The target is a DUF1904 domain-containing protein from Bacillota.

Target sequence: MPQIRIRGVKKEDIKTISKEMVDNLEKIIGCPRDYFTIEVLNSTFIQDGEETDGYPFVEVAWFDRGQEIRDKVAEEITMRVKGVTGANVVDVAFSTFEKNSYYENGGHF

Starting antibody Fv, with heavy chain (HC) and light chain (LC) each numbered sequentially: VH: QVQLQESGAGLVKPSETLSLTCGVAGGSVTGYFLSWIRQPPGKGLEWIGEISLRRRLYYNPSLKSRVTISVDTSKSQFSLKLSSVTAADTAVYYCARVLSGFVDFLAFAYWGQGTLVTVSS VL: DIQMTQSPSILSASVGDRVTITCRASQSVNRWVAWYQQKPGKAPTLVIYDADDLQSGVPSRFSGTESGTEFTLTISSLQPDDFATYYCQQHFGDSVTFGQGTKLEIK

A model of the two together, with the target as the first chain:
Amino acid sequence: MPQIRIRGVKKEDIKTISKEMVDNLEKIIGCPRDYFTIEVLNSTFIQDGEETDGYPFVEVAWFDRGQEIRDKVAEEITMRVKGVTGANVVDVAFSTFEKNSYYENGGHF
Amino acid sequence: QVQLQESGAGLVKPSETLSLTCGVAGGSVTGYFLSWIRQPPGKGLEWIGEISLRRRLYYNPSLKSRVTISVDTSKSQFSLKLSSVTAADTAVYYCARVLSGFVDFLAFAYWGQGTLVTVSS
Amino acid sequence: DIQMTQSPSILSASVGDRVTITCRASQSVNRWVAWYQQKPGKAPTLVIYDADDLQSGVPSRFSGTESGTEFTLTISSLQPDDFATYYCQQHFGDSVTFGQGTKLEIK
Repeated sequence: MPQIRIRGVKKEDIKTISKEMVDNLEKIIGCPRDYFTIEVLNSTFIQDGEETDGYPFVEVAWFDRGQEIRDKVAEEITMRVKGVTGANVVDVAFSTFEKNSYYENGGHF
Repeated sequence: QVQLQESGAGLVKPSETLSLTCGVAGGSVTGYFLSWIRQPPGKGLEWIGEISLRRRLYYNPSLKSRVTISVDTSKSQFSLKLSSVTAADTAVYYCARVLSGFVDFLAFAYWGQGTLVTVSS
Repeated sequence: DIQMTQSPSILSASVGDRVTITCRASQSVNRWVAWYQQKPGKAPTLVIYDADDLQSGVPSRFSGTESGTEFTLTISSLQPDDFATYYCQQHFGDSVTFGQGTKLEIK
């Protein structure tokens, strides 16, 4: 953790930026880089019955680090993804886990 | 129940290498941060270093040039070597494992009982 | 290098007292702080992780707080089993530092 999942971006683009992005995310969050794995999801976007172009959408799922850290993480991800894709819009959304609802090897915290 | 146990020589001569092994039972060495911590008699805790779930090495800057940490997954063990020891390296040495393998709760939930290593001529 | 300055070094108290031990980080360490209890001749045991979460099996009279760079461990009503040495610890980034310790003694 954090769990980073990216839709609407090519995997080659994410490979290009991932090291520098994780360098900065490590400084912002304080979590060792060993915990960062970025998932790039292949997605088909449907709007009103038709296939449509997707857009960069990044989900960050974690145990909460407060609003200040969320703001800095969203800024870093947005800048990196805009820089490699040229997209006008990049969305970043956060999902917070509850400790007693997160299971590892059948046990929770 | 995860249990950790240090082993190795309790007496080491100055300028030689201190070598310890931590055996892990009831749990895994794979996928966890694994640390060595020491405590000189009557003094506080000092982190020596750790090996990450991705085999990345992190060391206390004051000890970095002398420390080697390794893992043997086939034996469920990890090891410490501290080179060029002096009397200042006399301490109780603990191995420790973090609370979680995937979640970044980087607290040491599991500790060995500790082993005293004396550096004496 | 991140320093953890722990105070007081020695705390004398009686059974039933409320006590607070403070640890101050030299820079922001987010919530990457743990607290340990150590009895003579024994390994440390985890009390608090993630600044204010209670480790499994630890009595509810123990609690932690975080405010900026200041972290506290509080025992709301001391029991005889609580007389020990306590350490704070940070793990921000690739750095681990312990506080100097607080010996909690019977008055």

All structures and binding effects here are computed predictions, not measurements.

What happens when V103W in HC CDR3 is paired with F92Q in LC CDR3? Predicted binding is reduced. HC Val103 lies against target Phe63, Tyr102 and Phe109; tryptophan keeps Phe63 but trades the others for Met1 and Tyr35. Its bulk may disturb the loop, since HC Phe102 loses its backbone hydrogen bond to target Met1. LC Gln92 still meets target Gly30, though either swap could be responsible.

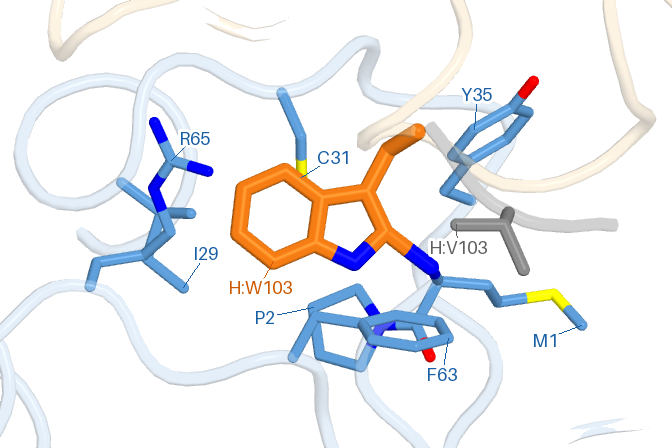
HC V103W, with the old side chain gray, the new one orange, and target residues including Met1, Tyr35 and Phe63 blue. Dashes in these pictures mark polar contacts in a single prediction; the description keeps to bonds found in a majority of the models.

How does S52M in HC CDR2 fare alongside LC F92E? The pair scores below the starting design. HC Ser52 hydrogen-bonds to target Asp34, which methionine's side chain cannot do, but the new complex is too uncertain to confirm a cause.

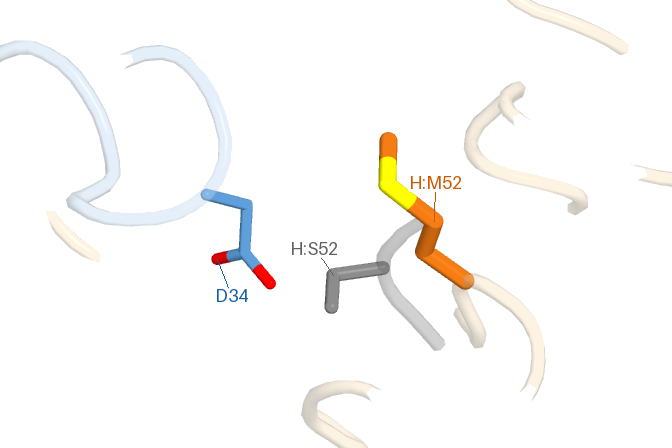
HC S52M beside target Asp34.

What about LC F92S alone? Predicted affinity falls. No reliable pose emerges, but this isolated swap suggests that the ring of LC Phe92 matters. Target Gly30 has no side chain, leaving backbone that a flat ring can cover better than serine.

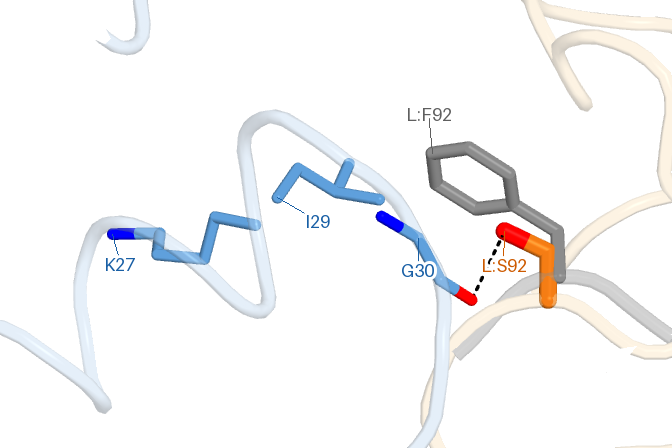
LC F92S near target Lys27, Ile29 and Gly30.

What do V103Q and F105M do in HC CDR3? Together they are predicted to be harmful. Both original residues touch target Phe63 and Phe109, an aromatic patch that may be poorly served by adding a polar amide and removing a ring. Without a dependable pose, that remains a guess.

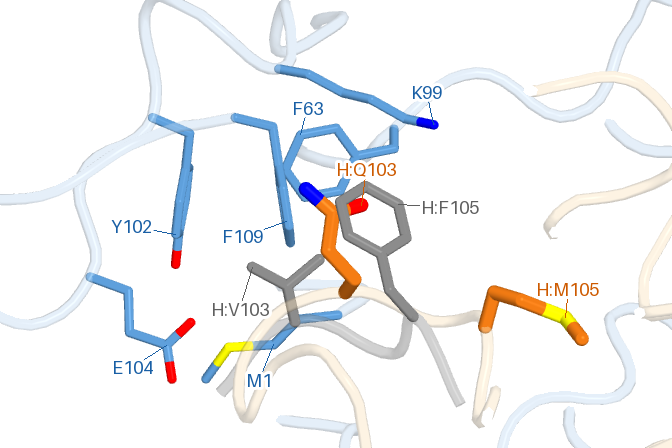
HC V103Q and F105M near target Phe63, Lys99, Tyr102 and Phe109.

And if each CDR3 grows by one carbon, through HC V98I and LC G93A? Predicted binding is improved, and this becomes the running best. LC Ala93 keeps the backbone hydrogen bond to target Gly30 and adds contact with Glu26. HC Ile98 just grazes target Tyr35, where valine had no lasting contact. Both may fill small gaps, and their contributions cannot be separated.

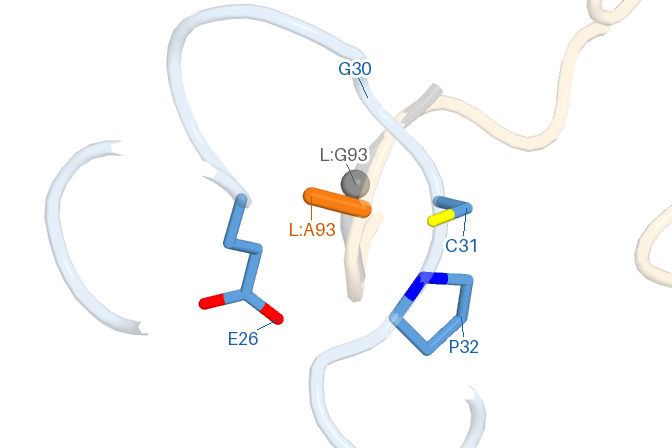
LC G93A with target Glu26, Gly30, Cys31 and Pro32.

What follows from L53H in HC CDR2 with Y49Q in the LC framework? Predicted binding is about unchanged, so neither is kept. HC His53 preserves leucine's contacts with target Asp34 and Tyr35 and adds a hydrogen bond to the Asp34 backbone, without evident net benefit. LC position 49 only brushes the target with either residue.

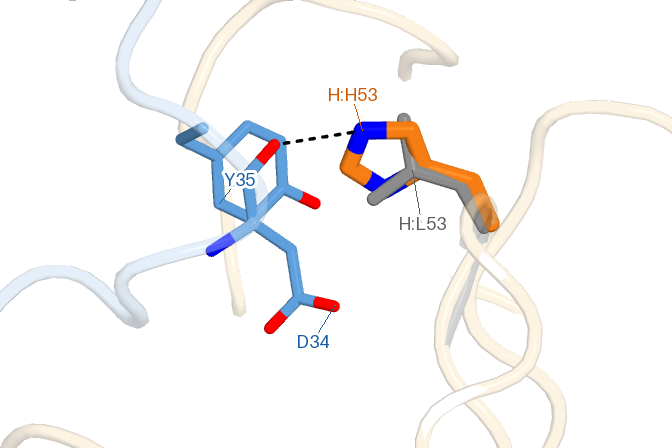
HC L53H beside target Asp34 and Tyr35.

How do LC Y49D and F92T compare with the running best? They score far below it. The complex cannot be placed with confidence. Losing the LC Phe92 ring over target Gly30 fits the earlier serine result, although the new charge at LC position 49 may also contribute.

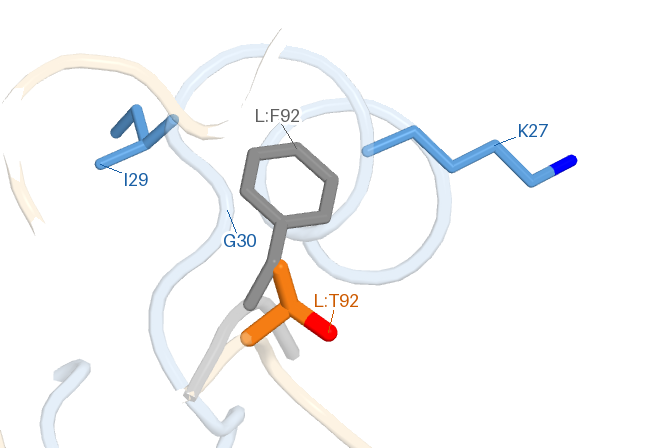
LC F92T near target Lys27, Ile29 and Gly30.

Does exchanging aromatics in LC CDR1, with W32Y, make a difference? Predicted affinity rises, and the swap joins the running best. Both rings rest against target Ile29, Gly30, Cys31 and Arg65. Tryptophan hydrogen-bonds to the backbone of target Ile29, whereas tyrosine bonds to Arg65. A hydroxyl can accept a hydrogen bond as well as donate one, which may suit this arginine better.

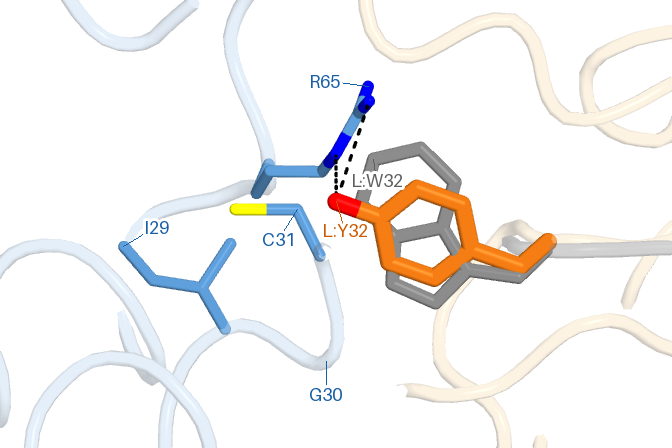
LC W32Y with target Ile29, Gly30, Cys31 and Arg65.

What does a positive charge do in HC CDR3, through F102R? It is predicted to be harmless, and the running best stays. Arginine adds some contact with target Glu104, while the hydrogen bonds to Met1 and Glu104 persist. These use the binder's backbone, which probably explains the tolerance for such a different side chain.

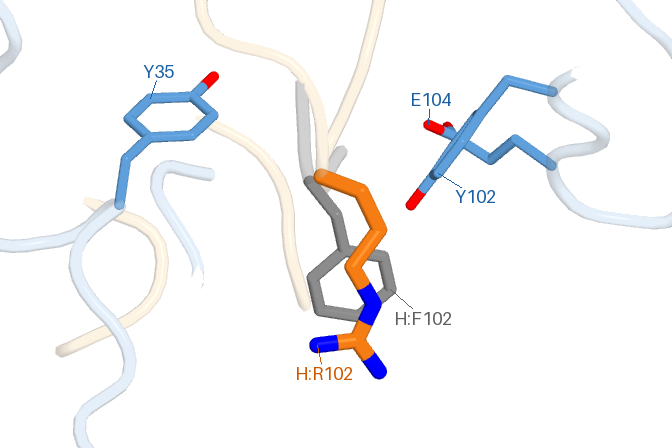
HC F102R near target Tyr35, Tyr102 and Glu104.

Suppose HC CDR2 takes two leucines, R56L and Y58L? The result is inferior by the score. HC Arg56 forms a salt bridge with target Asp34, and HC Tyr58 hydrogen-bonds to it; neither leucine holds a contact. Losing these polar partners apparently outweighs any relief from removing a positive charge near target Arg33.

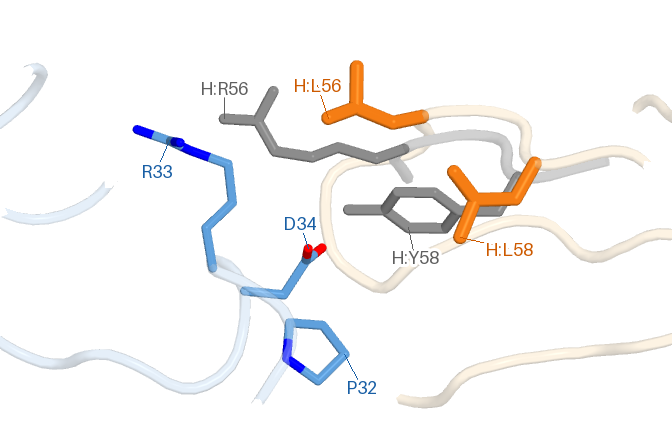
HC R56L and Y58L with target Pro32, Arg33 and Asp34.

What if HC F102R returns together with HC V103A? This step scores above the running best, and both swaps are carried forward. Alanine keeps target Phe63 and Phe109 while giving up valine's contacts with Met1 and Tyr102. HC Tyr32 gains a hydrogen bond to target Glu104 as HC residues 100 and 102 lose theirs, and HC Asp104 gains a backbone hydrogen bond to target Arg65. Since F102R alone was neutral, alanine is the likely source of the gain, perhaps by letting the loop settle differently.

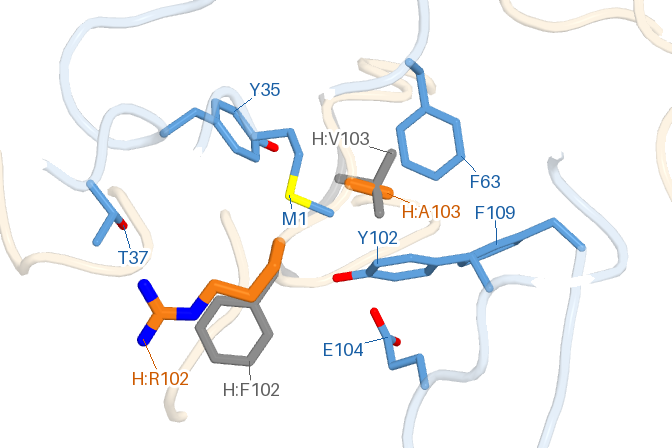
HC V103A and F102R near target Met1, Phe63, Glu104 and Phe109.

How does the same loop respond to HC G101R and R102I? Predicted binding is reduced. Their backbone hydrogen bonds to target Glu104 and Met1 survive, and isoleucine adds contact with target Tyr102, so the local contacts do not explain the loss. Glycine may permit a loop shape that arginine strains.

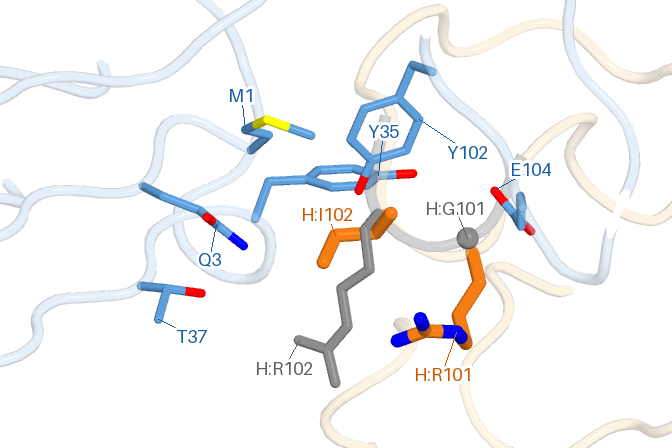
HC R102I and G101R near target Met1, Tyr102 and Glu104.

And HC G101R combined with LC Y32W? Predicted affinity falls sharply. Tryptophan regains its bond to the target Ile29 backbone, but target Arg65 loses hydrogen bonds from both LC Tyr32 and HC Asp104. This agrees with the earlier preference for tyrosine. HC Arg101 keeps its backbone bond to target Glu104, yet may add to the cost.

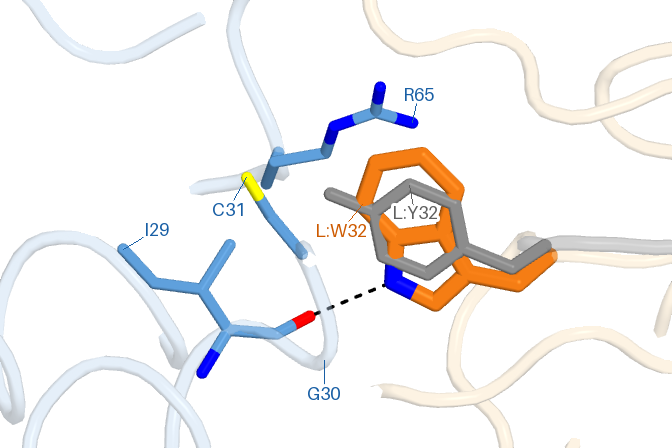
LC Y32W with target Ile29, Gly30, Cys31 and Arg65.

Where do R54Y in HC CDR2 and A103M in HC CDR3 lead? They score below the running best. Tyrosine still touches target Asp34 but lacks arginine's hydrogen bond to its backbone. Methionine reaches target Tyr102, while neighbouring HC Arg102 loses its backbone bond to target Met1. That bond also vanished with tryptophan at HC position 103, hinting at crowding, though neither step isolates the cause.

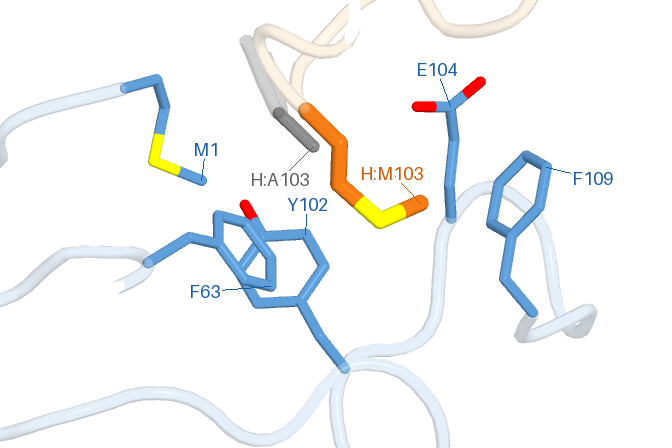
HC A103M near target Met1, Phe63, Tyr102 and Phe109.

What does proline do in HC CDR3, as L106P? Predicted binding is essentially unchanged, and leucine stays. Proline retains contact with target Pro32 but loses Tyr35, suggesting that this particular contact is dispensable.

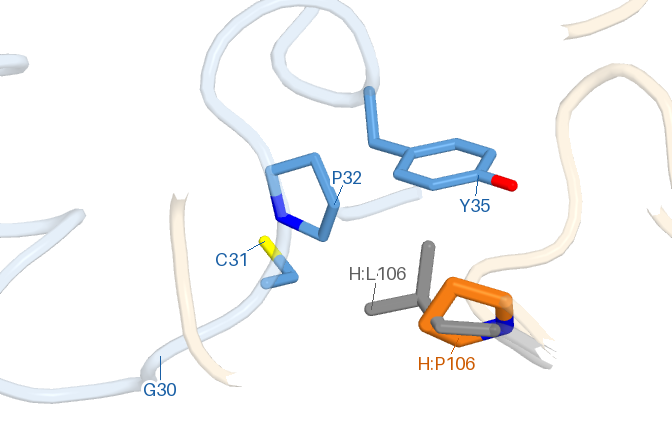
HC L106P with target Gly30, Cys31, Pro32 and Tyr35.

How do HC L53I and Y58L fare together? They score about level with the running best and are not adopted. Isoleucine covers target Asp34 and Tyr35 as leucine did, while HC position 58 loses its hold on Asp34. This points to R56L as the likelier cause of the earlier double-leucine loss, although new contacts elsewhere may compensate here.

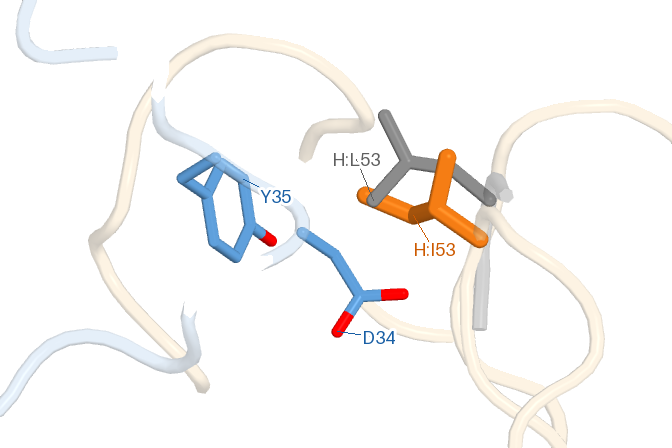
HC L53I beside target Asp34 and Tyr35.

The overall best carries HC V98I, F102R and V103A with LC W32Y and G93A. It scores far above the start, and its interface is predicted with moderate confidence.

Final sequence: VH: QVQLQESGAGLVKPSETLSLTCGVAGGSVTGYFLSWIRQPPGKGLEWIGEISLRRRLYYNPSLKSRVTISVDTSKSQFSLKLSSVTAADTAVYYCARILSGRADFLAFAYWGQGTLVTVSS VL: DIQMTQSPSILSASVGDRVTITCRASQSVNRYVAWYQQKPGKAPTLVIYDADDLQSGVPSRFSGTESGTEFTLTISSLQPDDFATYYCQQHFADSVTFGQGTKLEIK

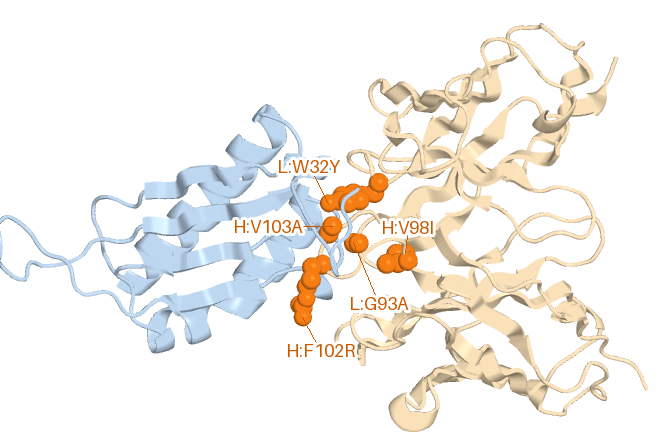
The final complex, with the target pale blue, the binder pale orange and the changed side chains as orange spheres.

The predictions favor polar partners around target Asp34, especially HC Arg56 and possibly HC Ser52 and Arg54, while HC Tyr58 appears more replaceable. Against target Phe63 and Phe109, they favor a small alanine at HC position 103, with aromatic HC Phe105 retained. Target Arg65 suits the hydroxyl of LC Tyr32, and the best design keeps acidic HC Asp104, LC Asp50 and LC Asp53 facing the positive patch of target Arg65 and Lys99. Near target Gly30, the preferred pair is aromatic LC Phe92 and small LC Ala93.

HC position 102 works mainly through its backbone and accepts phenylalanine or arginine. The predictions argue against polar replacements for LC Phe92 and, on the weaker evidence of paired swaps, against enlarging HC positions 101 and 103 or stripping target Asp34 of its salt bridge.